# Designing a minibinder against Peptidase T

The target is Peptidase T from Escherichia coli.

Target sequence: MVNALSLAARIHAEVPADESPEMTEGYEGFYHLASMKGTVERADMHYIIRDFDRKQFEARKRKMMEIAKKVAKGYILIATLNW

Starting binder sequence: SNYSNVMAFIDVDGKQLTLYLVVPESISRAEAERLLNEIVARAQARISEDSTAAEVRRIAAEIAREFGANVVVFEEDEDGEDGEVSVSITPKGN

The predicted pose of the binder on its target:
């Protein structure tokens, strides 16, 4: 059985702690864990990701996915859908 | 129907939905591809030409959760470059 809280905590531990709103100022980008709740069975995490440079903002999204890949010791599949 | 070790990242940019599945090595690539294709197919059936980005994000997240996957949704704030990422980790459906 996968403990959802443990998985959430491991993901957050890999998020750059020095790039949080409390450690940044002005136009500096950050990752902000705004809320986290859960049980062994389910965890929900809500981040605010900020960056005023579009390329850097997209890189922050990719960083979250790479963290998840590292924690899972896995691989990534991608699909796109245009509507 | 229980993909508790899978994480689904959902990103919408303009009228393009991108789904990323983060899959543990214990799940074969063929099985992971079937899951991804099924999520896409179900999303396509529920998304209309008039769907907003917010609606598409919600639809994709709901479908991934029905499979028991953990969910991360990337959102942008209405007022700028700020985004909001929701991470929902559901190892097994209850």
């Amino acid at each position: 059985m996968v403990n959802a809280l443990s998985l959430a905590a491991r993901i957050h531990a890999e998020v750059p702690a020095d790039e949080s709103p409390e450690m940044t100022e002005g136009y500096e980008g950050f990752y902000h864990l705004a809320s986290m709740k859960g049980t062994v069975e389910r965890a929900d995490m809500h981040y605010i990701i900020r960056d005023f440079d579009r390329k850097q903002f997209e890189a922050r999204k990719r960083k979250m996915m790479e963290i998840a890949k590292k924690v899972a010791k896995g691989y990534i599949l991608i699909a796109t859908l245009n509507w | 129907s229980n993909y508790s070790n899978v994480m689904a990242f959902i990103d919408v940019d303009g009228k393009q939905l991108t789904l990323y599945l983060v899959v543990p090595e214990s799940i074969s690539r063929a099985e992971a591809e079937r899951l991804l294709n099924e999520i896409v197919a179900r999303a396509q059936a529920r998304i209309s030409e008039d769907s907003t980005a917010a609606e598409v994000r919600r639809i994709a997240a709901e479908i991934a959760r029905e499979f028991g996957a953990n969910v991360v949704v990337f959102e942008e704030d209405e007022d700028g470059e700020d985004g909001e990422v929701s991470v929902s980790i559901t190892p097994k459906g209850n």

All structures here are models, and each statement about binding is a prediction drawn from the modelled interface rather than a measurement.

1. Leu19→Ile + Arg29→Met + Pro91→Val in the binder lowered predicted affinity relative to the starting design. Ile19 kept the backbone hydrogen bond to target Ala79, Val91 lay against target Val2 and Ala4 as the proline had, and Met29 added packing on target Tyr75. The losses came elsewhere, as binder Met7, Asp11 and Thr18 stopped packing on target Ile11, Lys61 and Thr80, respectively. The starting design was retained.

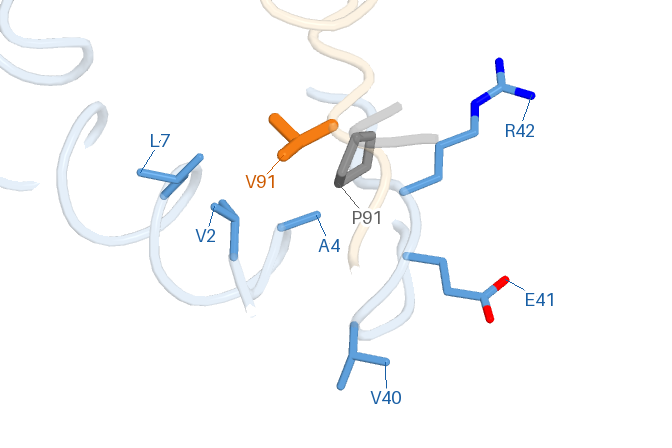
Pro91→Val near target Val2, Ala4 and Leu7, with the old side chain in gray, the new one in orange and target residues in blue. Only one of the repeated predictions is pictured each time, with dashes for its possible hydrogen bonds; the text follows the consensus of the predictions, so the two can differ.

2. Leu17→Ala + Val85→Asp + Ile89→Val was predicted to destabilize the complex severely, and the mutant could not be placed reliably on the target. The original side chains had all made hydrophobic contacts: Leu17 with target Leu81, Val85 with target Ile49, and Ile89 with target Ala4, Leu7 and Ala8. All three residues also paired with target strands, so shrinking two and charging the third probably weakened several anchors at once.

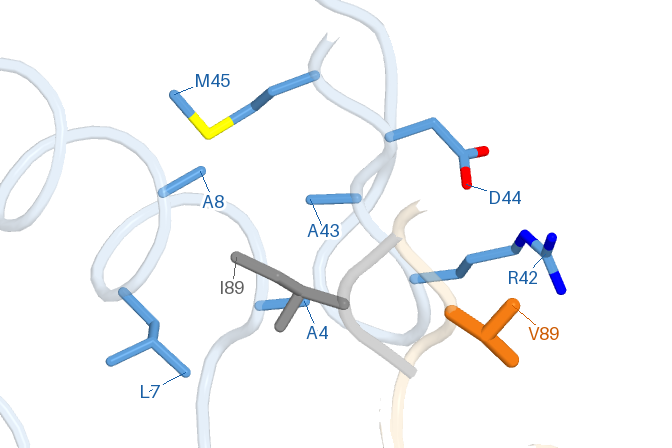
Ile89→Val near target Ala4, Leu7 and Ala8, with the mutant laid onto the earlier design's pose.

3. With Glu25→Asn + Leu36→Glu, predicted affinity was lower. Asn25 gained a hydrogen bond to the backbone of target Lys73. Leu36, in the binder's first helix, had covered target Leu77, Ile78 and Ala79, whereas the glutamate hydrogen-bonded to the backbone of the last two and packed only on Ala79. The new bonds may not have repaid the cost of putting a carboxylate on a nonpolar surface.

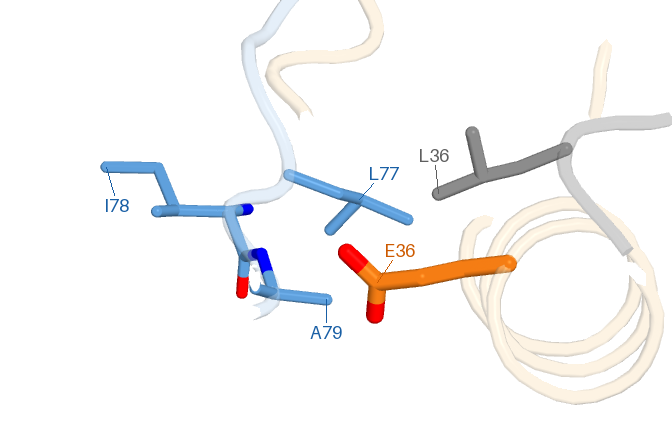
Leu36→Glu beside target Leu77, Ile78 and Ala79.

4. Val12→Glu + Val56→Ile + Phe74→Trp brought a large drop in predicted affinity. Both valines had packed on target Trp83, but Glu12 formed a salt bridge with target Arg54 instead, and Ile56 only grazed the tryptophan. Trp74 reached target Phe57 and kept Lys61, while giving up the phenylalanine's contacts with target Met64 and Met65. Two hydrophobic patches were thus disturbed together, and either could have mattered.

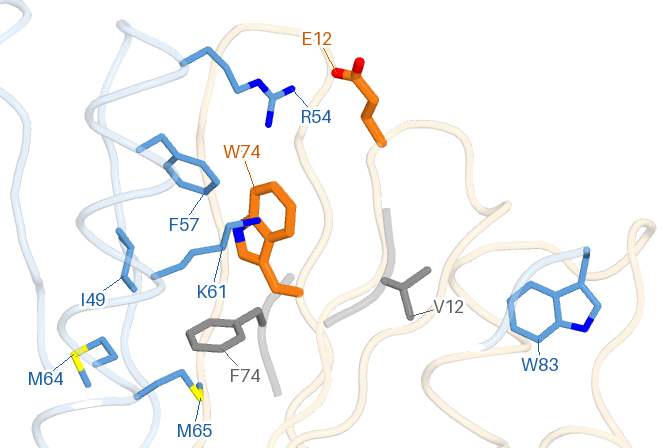
Phe74→Trp and Val12→Glu, with target Arg54, Phe57, Lys61, Met64, Met65 and Trp83.

5. Asp13→Arg + Glu81→Pro + Ser86→Thr was predicted to stabilize the complex, and this mutant became the best design so far. The replaced residues offered little explanation. Arg13 exchanged an unfavorable approach to target Glu58 for one to target Lys61, Pro81 lost the contact with target Phe52, and Thr86 remained peripheral. The benefit may have come from the binder's first strand settling differently: Met7 left target Ile11 for Ala72, Phe9 left target Met64 for Lys69 and Ala72, and Asp11 moved away from the like charge of target Glu58.

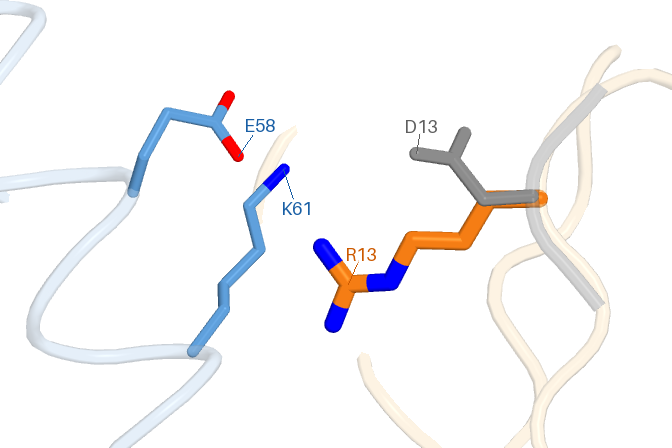
Asp13→Arg near target Glu58 and Lys61, with the old binder laid onto the new pose.

6. Predicted affinity was much lower for Val22→Glu + Glu25→Ile + Ala53→Glu. Positions 25 and 53 hardly met the target before or after. Val22, on the binder's second strand, had nestled against target Lys69, Ala72, Lys73 and Gly74. The glutamate lost Lys69, picked up target Ile76 and hydrogen-bonded to the backbone of target Lys73 and Gly74. Partial burial of its charge was a plausible cause, although it was not tested alone.

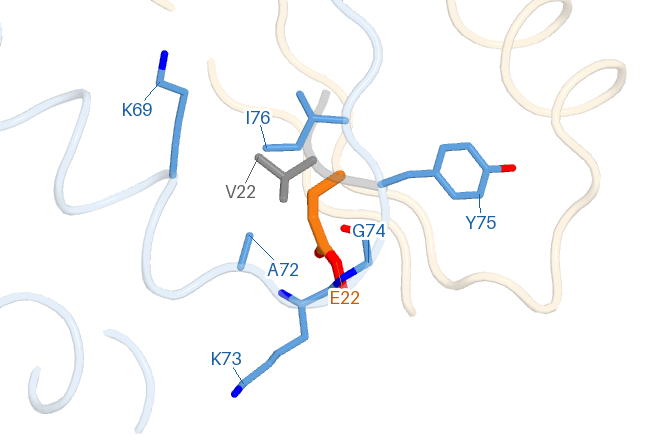
Val22→Glu among target Lys69, Ala72, Lys73, Gly74 and Ile76.

7. Leu19→Arg + Thr90→Phe was predicted to be strongly destabilizing. Phe90 gained packing on target Arg42, but Arg19 lost the backbone hydrogen bond to target Ala79, in the middle of the strand pairing. The binder shifted on the target, and its Met7 and Phe9 lost contacts with the helix carrying target Ala68, Lys69 and Ala72. A long, charged side chain was probably hard to accommodate at position 19.

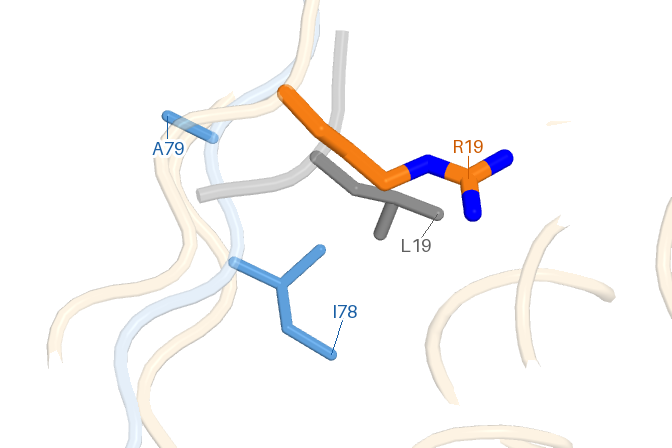
Leu19→Arg near target Ile78 and Ala79, with the old binder laid onto the new pose.

8. Glu38→Asp + Gly93→Lys raised predicted affinity, and both replacements were carried forward in the new best design so far. Neither position made a lasting contact with the target, before or after. Elsewhere, binder Thr86 packed on target His46 and hydrogen-bonded to it, while binder Glu84 lost its own bond to that histidine. This small exchange did not clearly account for the gain.

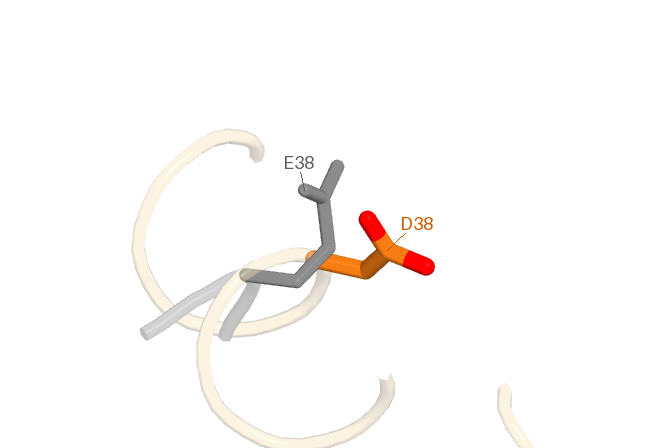
Glu38→Asp, with no target residue close enough to be drawn.

9. Pro24→Val + Thr86→Ile sharply reduced predicted affinity. Val24 touched target Ala72, but binder Met7 and Phe9 both lost that residue, and Phe9 also lost target Lys69. Ile86, lacking a hydroxyl, could not keep the hydrogen bond to target His46 and no longer packed there either. Losing this polar contact may have hurt, as may removing a proline that restrained the loop after the second strand.

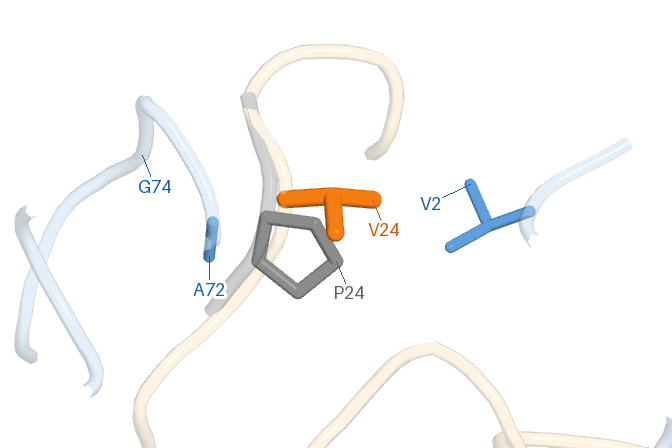
Pro24→Val near target Val2, Ala72 and Gly74, with the old binder laid onto the new pose.

10. For Gly80→Ala + Pro91→Ile, predicted affinity was higher, making this the best design so far. Ala80 had no steady contact with the target. Pro91 had rested on target Val2, Ala4 and Glu41, whereas Ile91 packed on target Ala4, Leu7, Ala8 and Ala43 and made a backbone hydrogen bond to Ala43, a role first held by binder Ile89. The binder's fourth strand had slid by two residues, so that Gly83 paired with target Asp51 instead of Ile49, and Lys93 came against the target's N-terminus and Glu41. Isoleucine supplies a backbone NH that proline lacks, but so did valine in the first mutant, without this shift. The larger side chain, Ala80 or the intervening replacements may therefore have contributed.

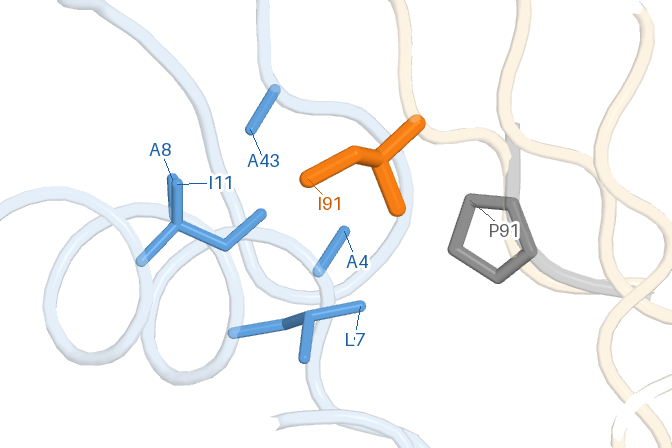
Pro91→Ile against target Ala4, Leu7, Ala8, Ile11 and Ala43, with the old binder laid onto the new pose.

11. Lys15→Asn + Val22→Thr was predicted to destabilize the complex markedly. Asn15 preserved the contacts with target Trp83 and added a hydrogen bond to its backbone. Thr22, however, sat on target Ala68, Lys69 and Ile76 instead of Ala72, Lys73 and Gly74, and binder Met7 lost target Val2 and Ala72. Threonine is nearly the shape of valine, so this result, together with that for Glu22, suggested a preference for a nonpolar residue, though both came with other replacements.

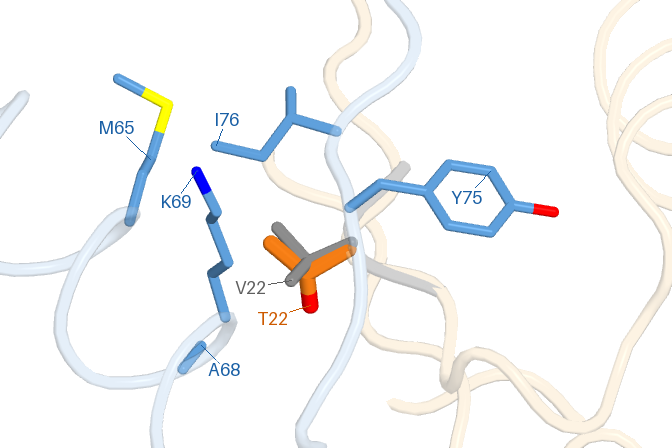
Val22→Thr near target Ala68, Lys69 and Ile76, with the old binder laid onto the new pose.

12. Val85→Glu + Ile89→Trp gave a lower predicted affinity. Both residues kept their backbone pairing, and Glu85 formed a salt bridge with target Lys61. Trp89 retained target Met45 and traded Tyr47 for Ile11, Met64 and Ala68. Despite these additions, binder Met7 lost target Val2 and Ala72, and binder Phe9 lost target Lys69. The bulky indole may have nudged the first strand out of position.

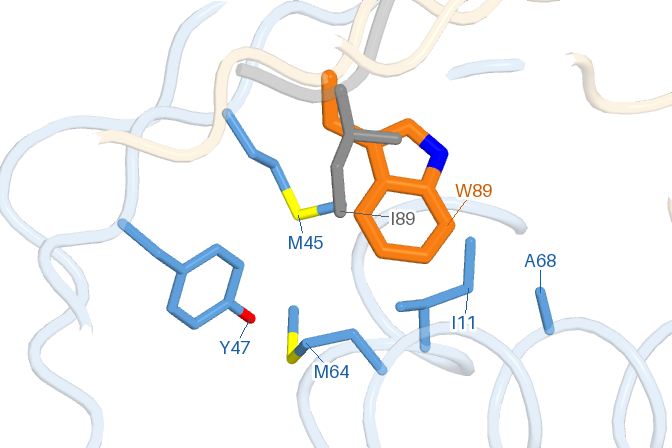
Val85→Glu's companion replacement, Ile89→Trp, among target Ile11, Met45, Tyr47, Met64 and Ala68.

13. Ser4→Gln + Glu76→Ile left predicted affinity essentially unchanged, and the best design so far was kept. Position 4 only brushed target Val2 in either form. Ile76, on the binder's third strand, still packed on target Lys61 but could not form the glutamate's salt bridge. That ion pair apparently contributed little, or its loss was offset as binder Arg13 moved away from the same lysine.

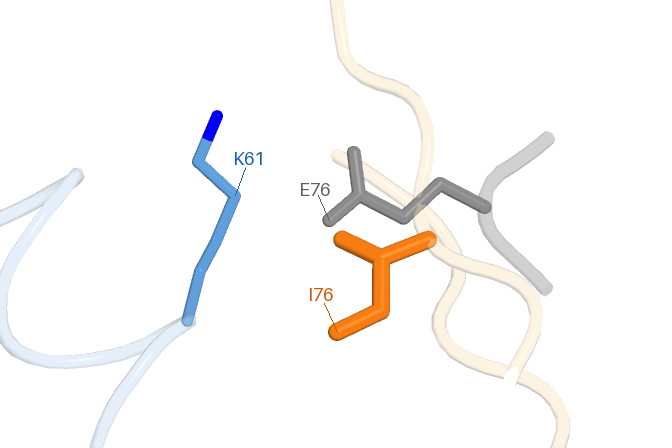
Glu76→Ile beside target Lys61.

14. Leu17→Val + Ala43→Gly was predicted to be about neutral and was not carried forward. Val17 kept both the backbone hydrogen bond and the packing with target Leu81, and also touched target Trp83. Binder position 43 stayed at the fringe of the interface. A smaller branched hydrophobe thus seemed sufficient at position 17.

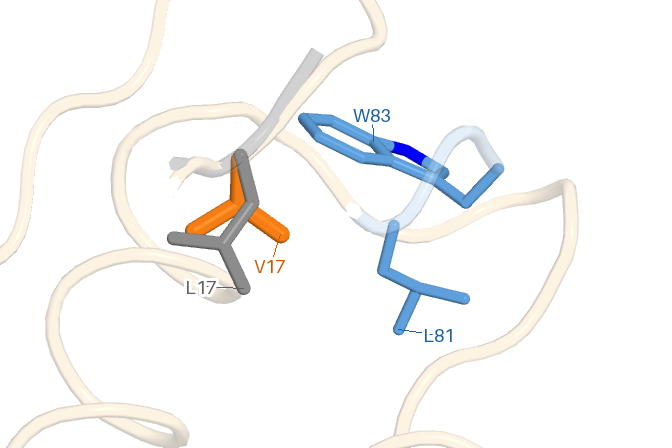
Leu17→Val against target Leu81 and Trp83.

15. Glu76→Asp + Lys93→Pro reduced predicted affinity. Asp76 kept the salt bridge to target Lys61 but came close to the like charge of target Glu58. Lys93 had packed on target Met1, Val2, Val40 and Glu41, with a backbone hydrogen bond to Glu41. Proline, which has no amide hydrogen, lost that bond and touched only target Val2 and Ala4. Both the shortened pairing and the repulsion could have contributed.

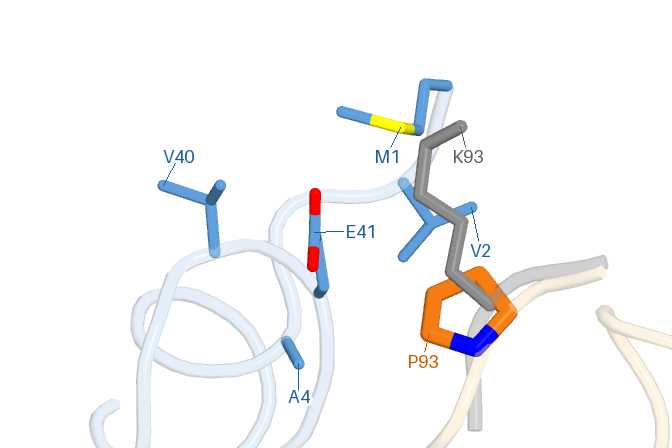
Lys93→Pro near target Met1, Val2, Ala4, Val40 and Glu41.

16. Glu33→Ala + Lys92→Gln made no appreciable difference to predicted affinity and was not adopted. Ala33 gave up most of the glutamate's contact with target Leu77, while Gln92 turned a like-charge approach to target Arg42 into a hydrogen bond. A small loss and a small gain may have cancelled, or neither position mattered much.

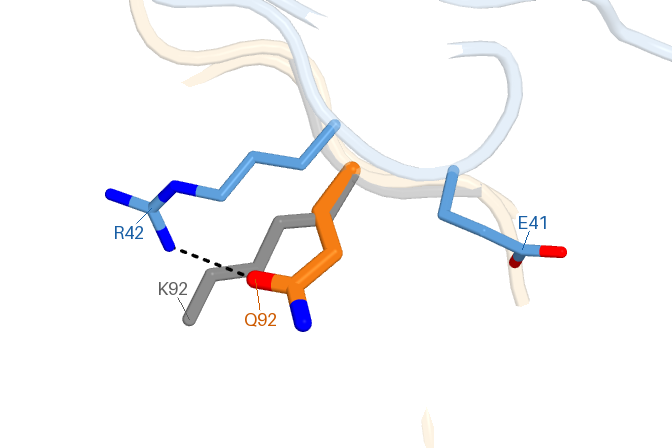
Lys92→Gln beside target Glu41 and Arg42.

17. With Leu21→Met + Glu76→Trp, predicted affinity again held about level, so the best design so far stood. Met21 maintained the backbone hydrogen bond to target Leu77. Trp76 lost the salt bridge but packed on target Lys61 and Met65, while binder Phe74 lost target Met64. As with Ile76, the ion pair appeared dispensable.

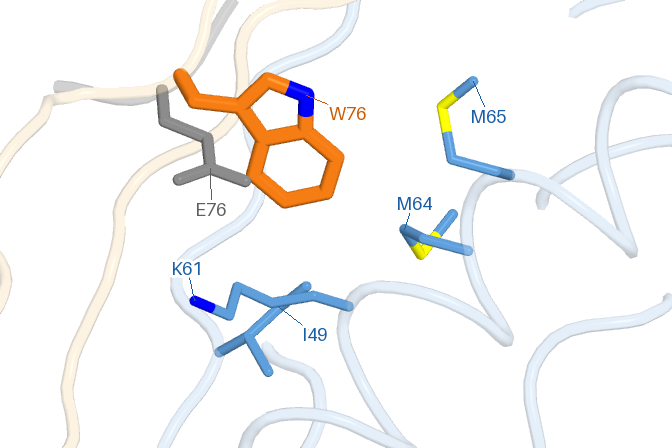
Glu76→Trp near target Ile49, Lys61, Met64 and Met65.

18. Lys15→Met + Gln16→Leu + Ser48→Leu was predicted to destabilize the complex greatly. Met15 packed on target Leu81 and Trp83 but lost the backbone hydrogen bond to Trp83. Leu16 bonded to target Asn82 through its backbone, without the glutamine's side-chain hydrogen bond or its packing on target Thr80 and Asn82. Leu48 made no stable contact. The whole binder shifted, suggesting that the original polar residues helped to align this end of the pairing.

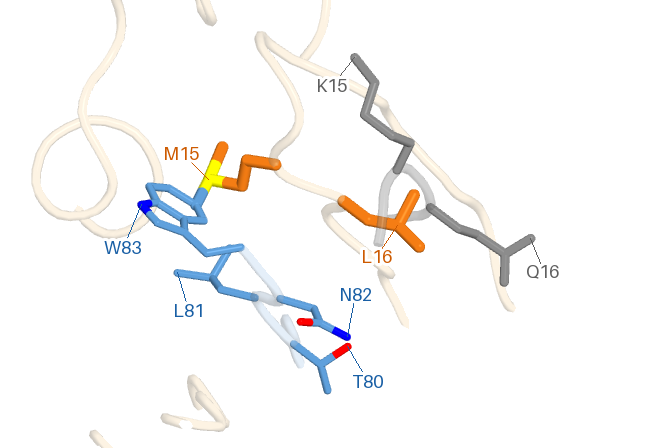
Gln16→Leu and Lys15→Met along target Thr80, Leu81, Asn82 and Trp83.

19. Phe9→Trp + Arg29→Ala left predicted affinity far lower. Phe9 had spanned target Met65, Ala68, Lys69 and Ala72, whereas the tryptophan sat further back along that helix, on Met64, Met65 and Ala68. Ala29 kept the backbone hydrogen bond to target Tyr75 but lost the packing there. New salt bridges from binder Asp11 and Arg13 to target Lys61 and Glu58, respectively, did not compensate for what was probably a poorer fit.

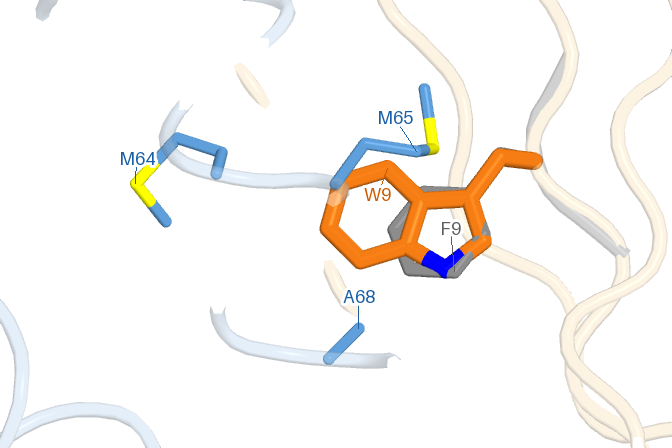
Phe9→Trp against target Met64, Met65 and Ala68, with the old binder laid onto the new pose.

The best design overall was the tenth mutant, which carried Asp13→Arg + Glu38→Asp + Gly80→Ala + Glu81→Pro + Ser86→Thr + Pro91→Ile + Gly93→Lys. Its predicted affinity was much higher than that of the starting design, and its interface was modelled with confidence.

Final binder sequence: SNYSNVMAFIDVRGKQLTLYLVVPESISRAEAERLLNDIVARAQARISEDSTAAEVRRIAAEIAREFGANVVVFEEDEDAPDGEVTVSITIKKN

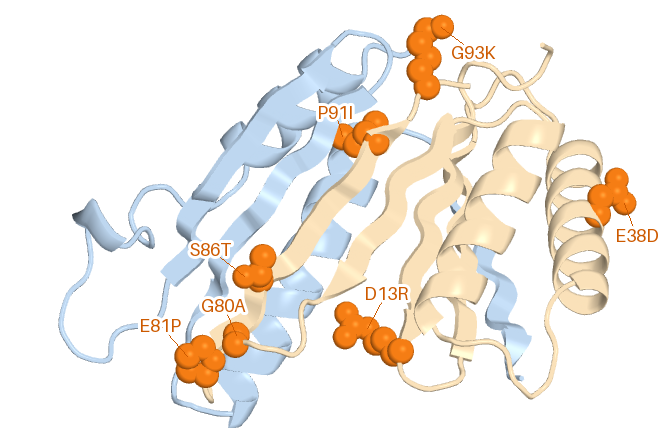
The whole final complex, with the target in pale blue, the binder in pale orange and side chains that differ from the start as orange spheres.

For this target, the predictions favored a binder that paired backbone to backbone along two strands. Binder residues 15 to 23 ran along target Trp83 to Tyr75, and binder residues 83 to 93 along target Asp51 to Glu41. The first pairing was best served by nonpolar side chains at 17, 19, 21 and 22, with Gln16 facing target Asn82. The second favored valine at 85 and 87, isoleucine at 89, Ile91 against target Ala4, Leu7 and Ala8, and a residue able to donate a backbone hydrogen bond at 93.

Around these strands, the favored designs placed binder Met7 and Phe9 on the target helix near Ala72, Phe74 on target Met64 and Met65, Leu36 over target Leu77 to Ala79, and Val12 and Val56 on target Trp83. Binder positions 4, 33, 43 and 92 seemed tolerant, and 76 accepted isoleucine or tryptophan.

Because replacements always came in groups, the case against any one remained an inference. Still, the predictions disfavored charged or polar groups at the hydrophobic binder positions, tryptophan at 9, 74 or 89, and changes that broke the strand pairing or drew Met7 and Phe9 away from target Ala72. Extra salt bridges did not rescue mutants that had lost this packing.